# Minibinder substitutions against a DUF2780 protein

The target is a DUF2780 domain-containing protein from Steroidobacteraceae.

Target sequence: MSRVPSKHIRGVQLVMLLALLACSITQEDALAATPGQNAVAYLQNQFGLTDVQARGAIGALLVYAREQLPQPQFNQLAARIPNADTIMQAVKLQGVVTRPLDDLSDYEESLASLGIGQPLAAQIAPAVVQFLGEAGFDEEQAILAGILR

Starting binder sequence: SELEARIQEKADAAREYVMDTYEETGDPEQAVGDLAHILWFIGASELGLDISFDEFVELLGNVDDPSLDLRERLARLQRRAIEAMLEEAERRAQ

The predicted pose of the binder on its target:
């Protein structure tokens, strides 16, 4: 309670806070806010990953997907992941992702720096595919499944 | 110090990234939020801080002043964030 820095964000962001109250969640946040329709939460529940591990694994997967997909398909897939561009940049800056990721094995090896080793590393991308199908994102599921081997 | 220097180097790169995207978006509030998210991830990766983003924002306190130039706002955010995450890592080691 005493460590909540709410004053600097809520006080300074009064207009943005009022907008959140009026339209409680942005479009991307609305897609991510539903339990079971959030890839981060899905991976945490399925594998016991921490928030950082799950976000990092998804970020690395998106870096891989960006390298494999035409831009419109990548944009469609990334739209289902909150803060996709920021998470992708974070994993690049931290050295989780070494460029380029030439194949799925390179992606799986990149997860070791997050503390995600084999055989768990091999289960992450298929689990994101499964999440997309369960969430009703059939086109995005097909896009991601198509770049996995 | 070696760890702190590595954190500082990555944070500097994060500020450059955020400024580049700001030139395309024109949204200073998004820039501040983006940097906060990247700094939070750096703290988790370099210091093992397993805290939520909301808890990280709480550690920052009242650091942002929208009346300031964006570059000044990002520099203040970075300085406070590195200080706060090092303090929190030390507190958790006890």
């Amino acid at each position: 309670m005493s460590r909540v820095p709410s004053k600097h964000i809520r006080g300074v962001q009064l207009v943005m806070l009022l907008a959140l109250l009026a339209c409680s969640i942005t479009q991307e946040d609305a897609l991510a806010a539903t339990p079971g329709q959030n890839a981060v939460a899905y991976l945490q529940n399925q594998f016991g990953l921490t928030d950082v591990q799950a976000r990092g694994a998804i970020g690395a997967l998106l870096v891989y997907a960006r390298e494999q997909l035409p831009q419109p398909q990548f944009n469609q897939l990334a739209a289902r992941i909150p803060n996709a561009d920021t998470i992708m940049q974070a994993v690049k800056l931290q050295g989780v992702v070494t460029r380029p990721l030439d194949d799925l094995s390179d992606y799986e090896e990149s997860l070791a720096s997050l503390g995600i080793g084999q055989p768990l590393a091999a289960q992450i991308a298929p689990a994101v595919v499964q999440f997309l199908g369960e969430a009703g994102f059939d086109e995005e599921q097909a896009i991601l499944a198509g770049i996995l081997r | 110090s070696e760890l702190e220097a590595r954190i500082q180097e990555k944070a500097d790169a994060a500020r450059e990234y955020v400024m580049d995207t700001y030139e395309e978006t024109g949204d200073p509030e998004q820039a501040v939020g983006d940097l906060a998210h990247i700094l939070w991830f750096i703290g988790a990766s370099e210091l093992g801080l397993d805290i939520s983003f909301d808890e990280f924002v709480e550690l920052l306190g009242n650091v942002d002043d929208p009346s300031l130039d964006l570059r000044e706002r990002l520099a203040r955010l970075q300085r406070r964030a590195i200080e706060a995450m090092l303090e929190e890592a030390e507190r958790r080691a006890q």

All structures and effects here come from a structure prediction model, not from measurement, and real binding may differ.

## The binder's helices and loops

The starting binder, the first baseline, has no reliable placement on the target and so no assignable contacts. What does Tyr17Leu/Glu58Ala, in its helices 1 and 3, do?

Prediction: The pair is expected to hurt. This mutant cannot be placed reliably either, so no contact explains the loss.

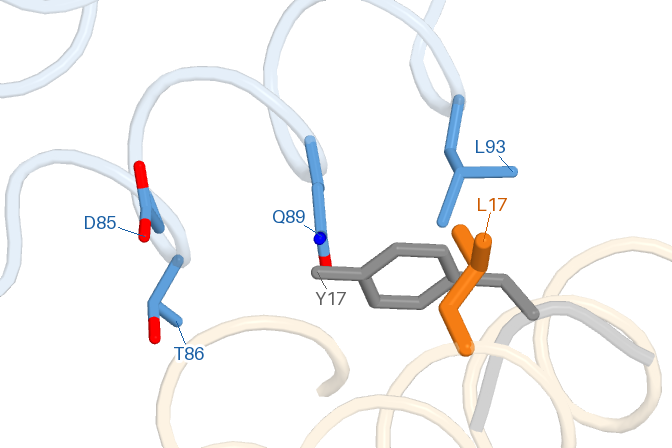
Tyr17Leu, with the old side chain gray, the new one orange, and target Asp85, Thr86, Gln89 and Leu93 blue. Here and below, any dashes link polar atoms that lie close in one sampled model; the discussion ignores those that don't recur across predictions.

Does shortening a side chain early in helix 1, with Leu3Ala, matter?

Prediction: Predicted affinity is about the same, and the binding mode stays unresolved. The baseline stands.

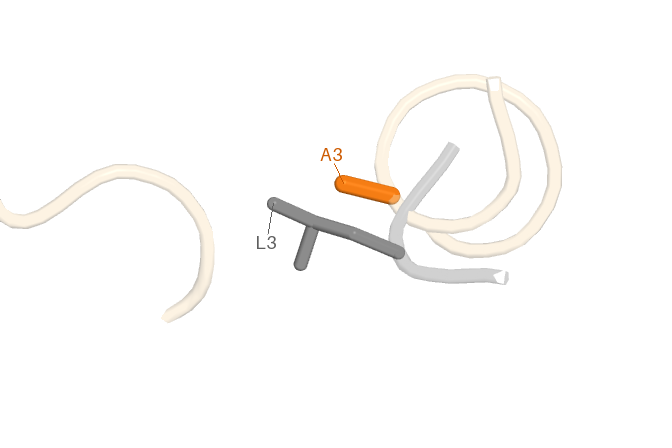
Leu3Ala, with no target residue close enough to draw.

What follows from Leu70Met, which puts a more flexible hydrophobic side chain in helix 4?

Prediction: It is predicted to be harmless, but it leaves the placement uncertain and is not kept.

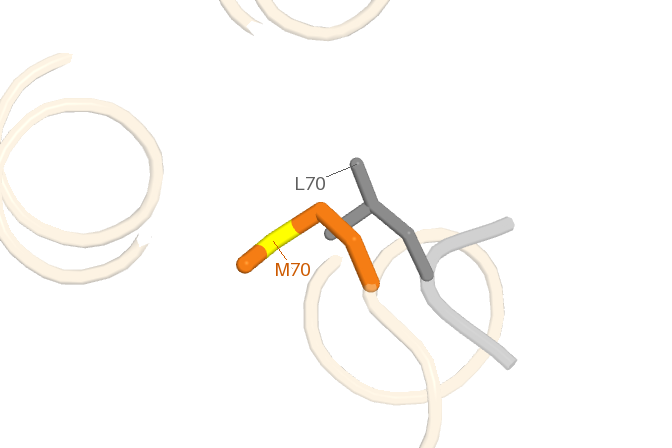
Leu70Met, with no target residue within drawing range.

How does the loop substitution Val63Met fare?

Prediction: Little change in binding is expected, so Val63 stays. Met63 finds no lasting partner on the target.

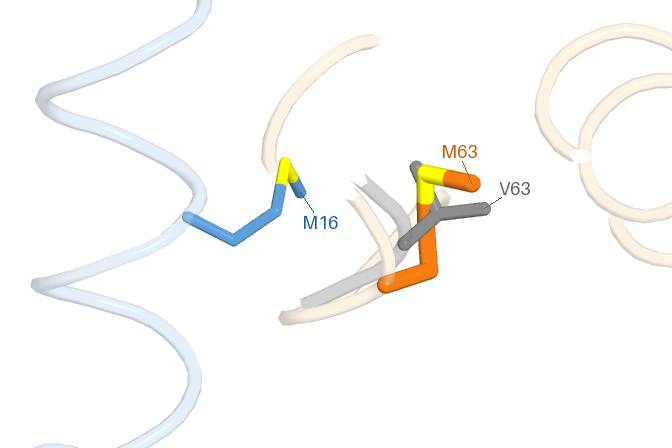
Val63Met and target Met16, with the old binder overlaid on the new pose.

What happens with Ala14Lys/Glu46Lys/Leu60Val, in helices 1, 2 and 3?

Prediction: This mutant is a predicted loss. It adds positive charge, but without a dependable model of the complex the cause is unclear.

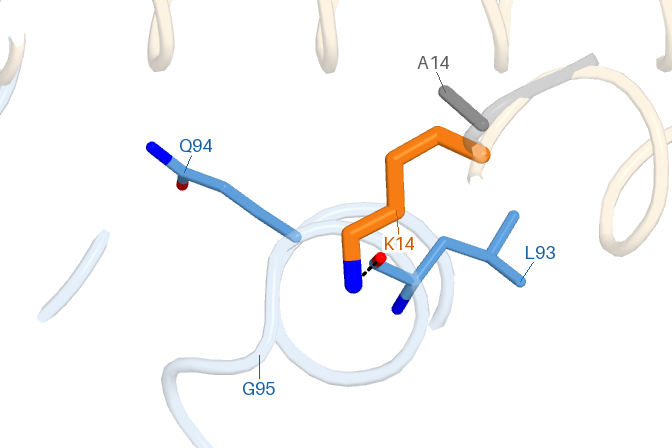
Ala14Lys with target Leu93, Gln94 and Gly95, the old binder overlaid on the new pose.

Asp34Asn removes a negative charge from helix 2 while keeping a similar shape. What is the effect?

Prediction: Predicted affinity hardly moves, and the binder still has no settled position. The substitution is dropped.

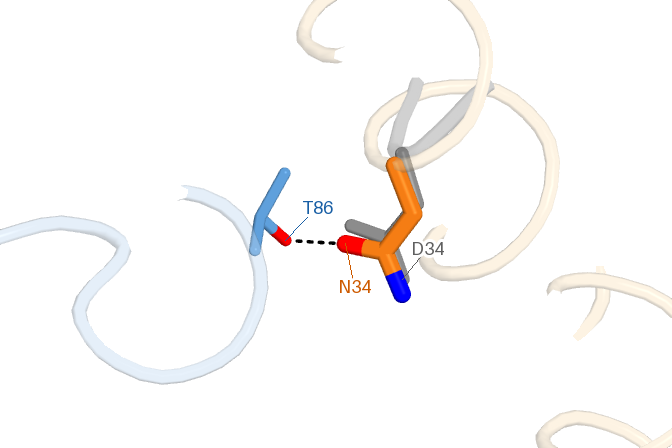
Asp34Asn beside target Thr86.

What if the first pair is joined by a loop substitution, giving Tyr17Leu/Glu58Ala/Asn62Glu?

Prediction: The mutant is predicted to strengthen binding and becomes the baseline. The binder now has a defined position, with Leu17 grazing target Gln89 and Leu93. Only Asn62Glu separates this from the first mutant, so it makes the difference in this background. Contacts do not say why, since neither Glu62 nor Ala58 consistently meets the target.

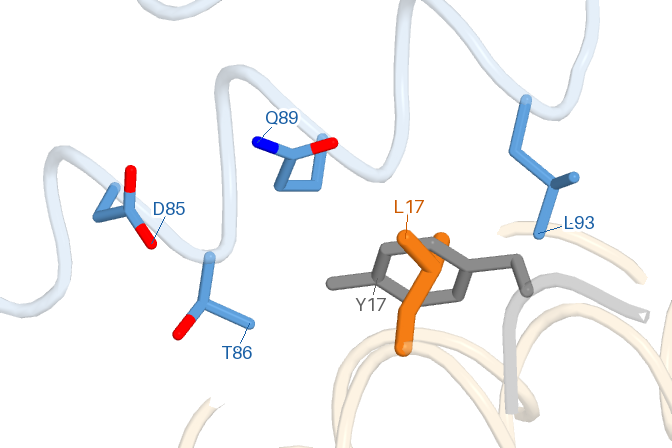
Tyr17Leu with target Asp85, Thr86, Gln89 and Leu93.

## Helix 2 and its flanks

Binder Leu17 grazes target Gln89 and Leu93, while Ser45 in helix 2 hydrogen-bonds to target Gln94. What does Leu17Ala/Ser45Asp do?

Prediction: Predicted affinity is far lower, and the binder loses its defined position. A charged aspartate may fit poorly where a small hydroxyl meets target Gln94, though the shorter side chain at 17 could also contribute.

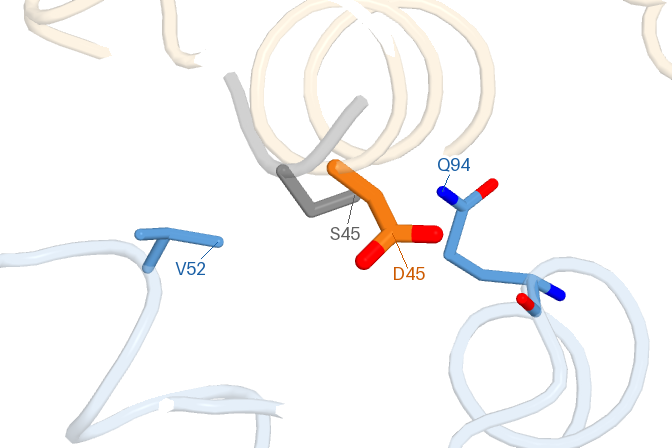
Ser45Asp with target Val52 and Gln94, the mutant overlaid on the baseline pose.

Binder Ala44 rests against target Val52, Phe53 in helix 3 brushes target Asp51 and Arg55, and Arg73 in helix 4 has no regular partner. How does Ala44Ile/Phe53Glu/Arg73Trp fare?

Prediction: It is expected to hurt badly, and no reliable complex emerges. Isoleucine might crowd target Val52, or glutamate might repel target Asp51, but the effects cannot be separated.

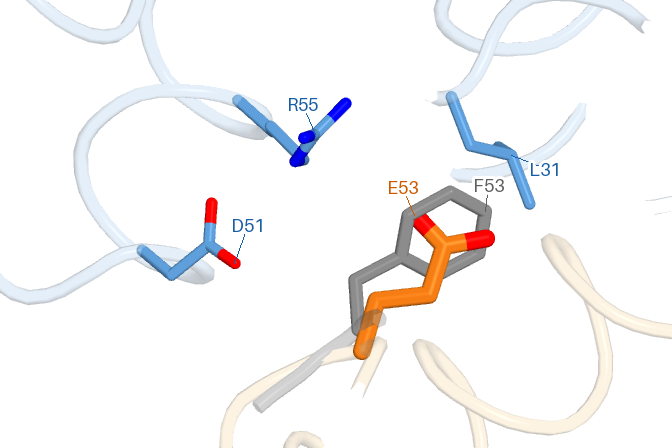
Phe53Glu with target Leu31, Asp51 and Arg55, the mutant overlaid on the baseline pose.

Binder Asp34 lies against target Thr86 and hydrogen-bonds to it. Binder Phe53 brushes target Asp51 and Arg55, and binder Ala58 makes no lasting contact. What comes of Asp34Asn/Phe53Tyr/Ala58Leu?

Prediction: A large predicted loss follows, with the placement again uncertain. Asparagine may accept the hydrogen bond less well, though either other substitution could be responsible. The earlier neutral result for Asp34Asn says little here, because that baseline has no defined interface to disturb.

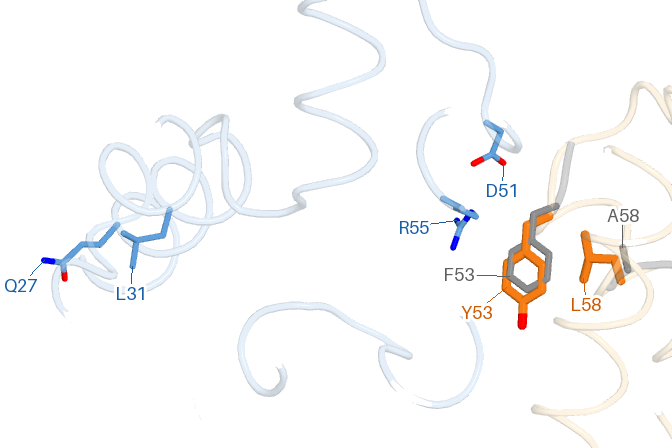
Phe53Tyr/Ala58Leu with target Gln27, Leu31, Asp51 and Arg55.

## Helix 1 beside target Gln89 and Gln94

Binder Leu17 still only skims target Gln89 and Leu93. What does the reversion Leu17Tyr do?

Prediction: Predicted affinity is far higher, and this mutant becomes the baseline. The binder shifts, and its Tyr17 and Ile38 settle against target Gln89, while its Lys10 meets target Gln94 and hydrogen-bonds to that residue's backbone. The broad ring probably offers glutamine a better packing surface than leucine does.

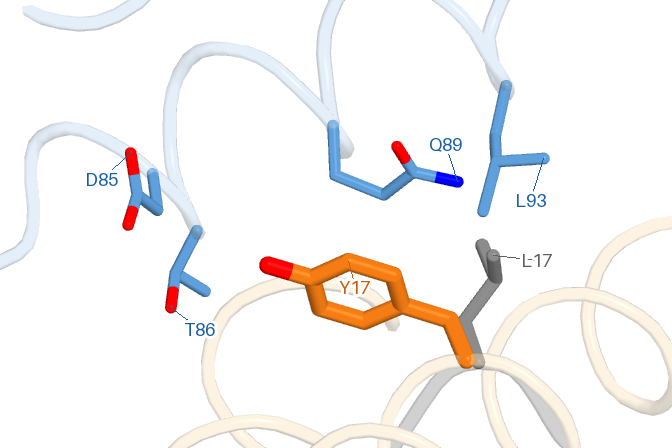
Leu17Tyr with target Asp85, Thr86, Gln89 and Leu93.

Binder Lys10 hydrogen-bonds to both the backbone and side chain of target Gln94. Binder Tyr17 leans on target Gln89, and binder Phe53 just reaches target Asp51. What about Lys10Glu/Tyr17His/Phe53Lys?

Prediction: The set is predicted to be very harmful and leaves no trustworthy placement. Glutamate cannot replace lysine as a hydrogen-bond donor, and histidine has a smaller ring than tyrosine. Both are plausible causes, but neither is isolated.

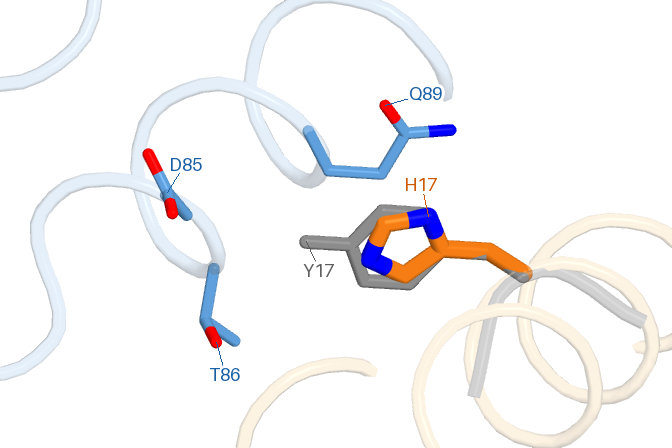
Tyr17His with target Asp85, Thr86 and Gln89, the mutant overlaid on the baseline pose.

## The aromatic face of helix 2

Binder Trp40 lies across target Asp51, Val52 and Arg55. Ala13 in helix 1 grazes target Leu93, and Asp69 in a binder loop has no stable contact. How does Ala13Gly/Trp40Phe/Asp69Ser fare?

Prediction: It is predicted to weaken binding greatly, and the complex becomes ill defined. Phenylalanine may cover too little of the tryptophan's patch, and glycine may loosen helix 1.

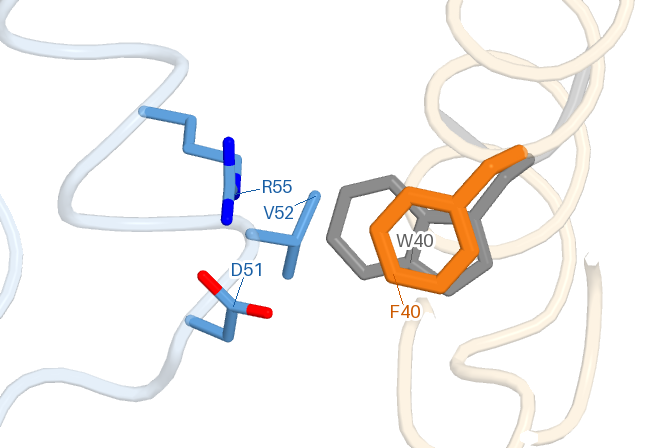
Trp40Phe with target Asp51, Val52 and Arg55, the mutant overlaid on the baseline pose.

Binder His37 hydrogen-bonds to target Arg55 and touches target Asn83, Thr86 and Ile87. What does His37Phe change?

Prediction: It is predicted to be harmless, though it is not adopted. Phe37 nestles against target Arg55, Thr86, Ile87 and Ala90, while binder Ile38 parts from target Gln89. Nonpolar packing may make up for the missing hydrogen bond.

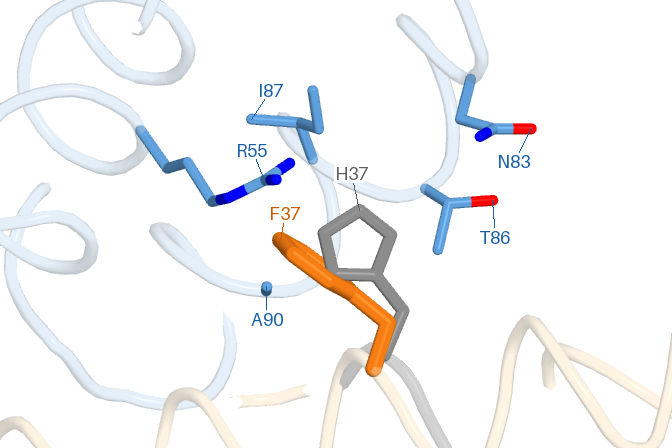
His37Phe with target Arg55, Asn83, Thr86, Ile87 and Ala90.

Next to His37, binder Phe41 sits among target Val52, Gly56, Ala90, Val91, Gln94 and Val96, and binder Glu46 hydrogen-bonds to target Gln94. What results from His37Arg/Phe41Tyr/Glu46Asp?

Prediction: Predicted affinity falls sharply. The binder shifts, its Arg37 forms a salt bridge with target Glu28, and its Asp46 still bonds to target Gln94. Binder Tyr41 hydrogen-bonds to the backbone of target Val52 but leaves target Gly56, Val91 and Val96. Binder Lys10 loses its backbone bond to target Gln94, and binder Asp34 its bond to target Thr86. The largely nonpolar pocket may suit a hydroxyl poorly, though no single substitution can be blamed. New polar contacts need not repay those they displace.

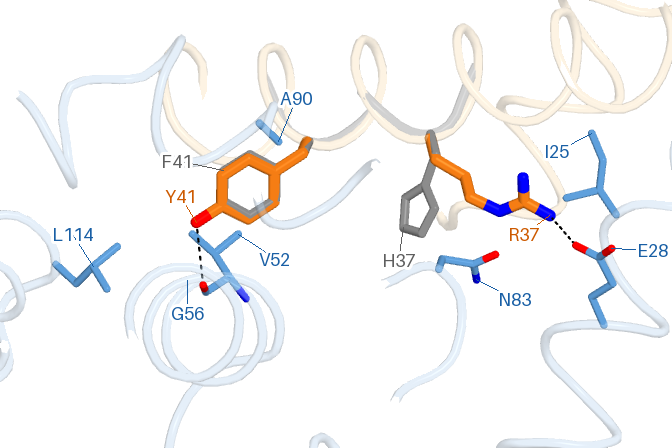
His37Arg/Phe41Tyr with target Ile25, Glu28, Val52, Gly56, Asn83, Ala90 and Leu114, the old binder overlaid on the new pose.

## Around target Val52 and Gln94

Binder Ala44 rests on target Val52, while binder Glu62 has no consistent partner. What does Ala44Ser/Glu62Asn do?

Prediction: This is a large predicted gain, and both substitutions enter the baseline. Ser44 only brushes target Val52, and Asn62 target Leu21. The binder shifts, however, bringing its Glu46, Asp50 and Ser52 against target Gln94, Thr50 and Asp51, respectively. Binder Lys10 gives up its bond to the Gln94 side chain, and binder His37 loses its bond to target Arg55 and its contact with target Thr86. The gain may come from this reseating, which cannot be credited to either substitution alone.

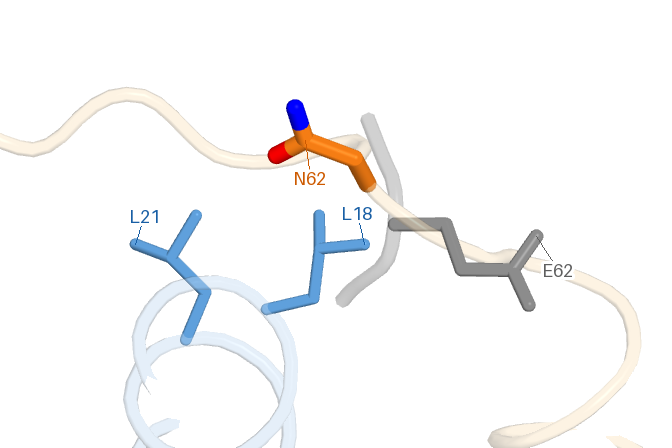
Glu62Asn with target Leu18 and Leu21, the old binder overlaid on the new pose.

Binder Lys10 still bonds to the backbone of target Gln94, and binder Tyr17 rests on target Gln89. How does Lys10Asn/Tyr17Met compare?

Prediction: The pair is expected to hurt severely, and the binder can no longer be placed with confidence. Asparagine may be too short to reach that backbone, and methionine lacks tyrosine's flat surface.

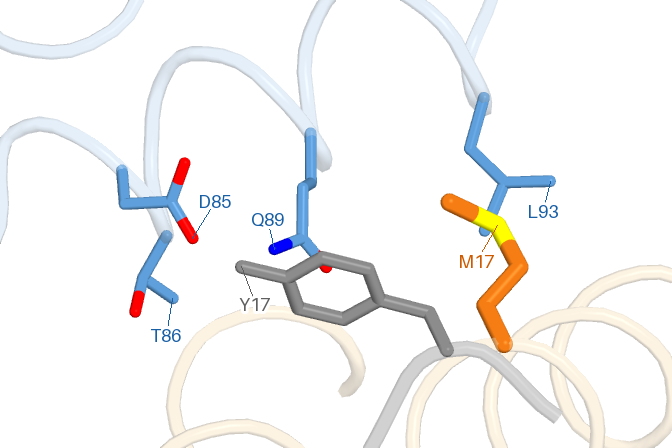
Tyr17Met with target Asp85, Thr86, Gln89 and Leu93.

Binder Trp40 covers target Asp51, Val52 and Arg55, binder Ile42 skims target Leu93 and Gln94, and Pro66 in a binder loop makes no lasting contact. What follows from Trp40Ala/Ile42Leu/Pro66Ile?

Prediction: Much weaker binding is predicted, with no clear binding mode. Losing the large ring is a likely cause, consistent with the mutant containing Trp40Phe, although position 40 is never changed alone.

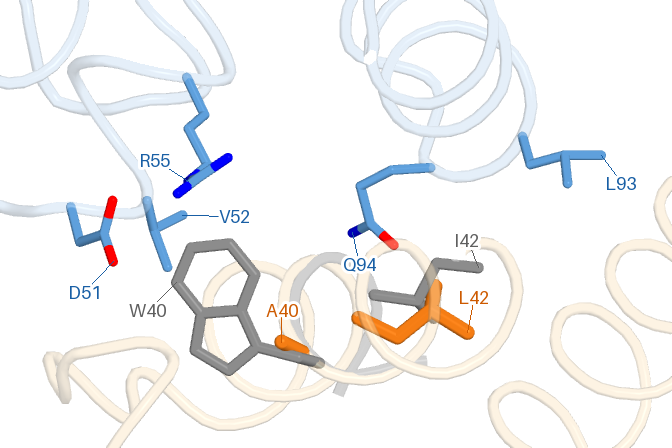
Trp40Ala/Ile42Leu with target Asp51, Val52, Arg55, Leu93 and Gln94, the mutant overlaid on the baseline pose.

## The whole interface

The best design is the baseline reached with Ala44Ser/Glu62Asn. Because positions 17 and 62 have reverted, it differs from the start only by Ala44Ser/Glu58Ala, yet its predicted affinity is far higher and its interface is modelled with confidence.

Final binder sequence: SELEARIQEKADAAREYVMDTYEETGDPEQAVGDLAHILWFIGSSELGLDISFDEFVALLGNVDDPSLDLRERLARLQRRAIEAMLEEAERRAQ

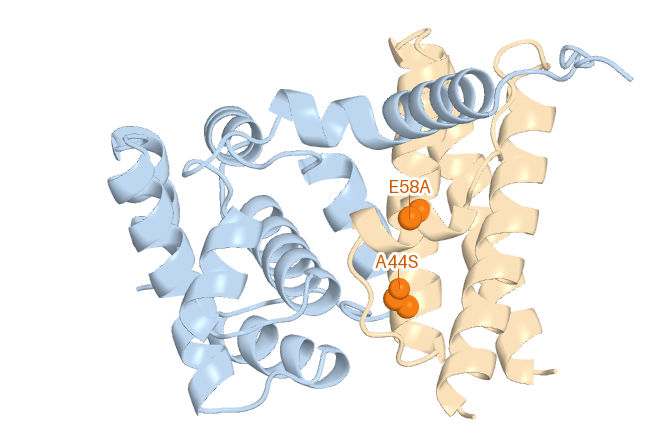
The final complex, with the target pale blue, the binder pale orange and side chains that differ from the start as orange spheres.

The predictions favor an interface centered on binder helix 2. It carries a nonpolar ring, Phe41, in the pocket lined by target Val52, Ala90, Val91, Val96 and Leu114, and a broad ring, Trp40, over target Asp51, Val52 and Arg55. The binder's hydrophobic Ile38 meets target Thr86 and Ala90, its acidic Asp34 and Glu46 hydrogen-bond to target Thr86 and Gln94, and its small Ser45 fits against Gln94.

In helix 1, they favor a long hydrogen-bond donor, Lys10, for the backbone of target Gln94, and Tyr17 against target Gln89. Tyrosine over leucine there is the clearest single-residue preference. At the other edge, binder Asp50, Ser52 and the Phe53 backbone engage target Thr50 and Asp51. Binder position 37 tolerates histidine or phenylalanine, and the favored designs keep position 44 small.

The predictions argue against shrinking binder Trp40, shortening Lys10 or reversing its charge, and adding a hydroxyl at 41, bulk at 44, or charge at 45 or 53. These cautions are tentative, since each rests on mutants with several substitutions.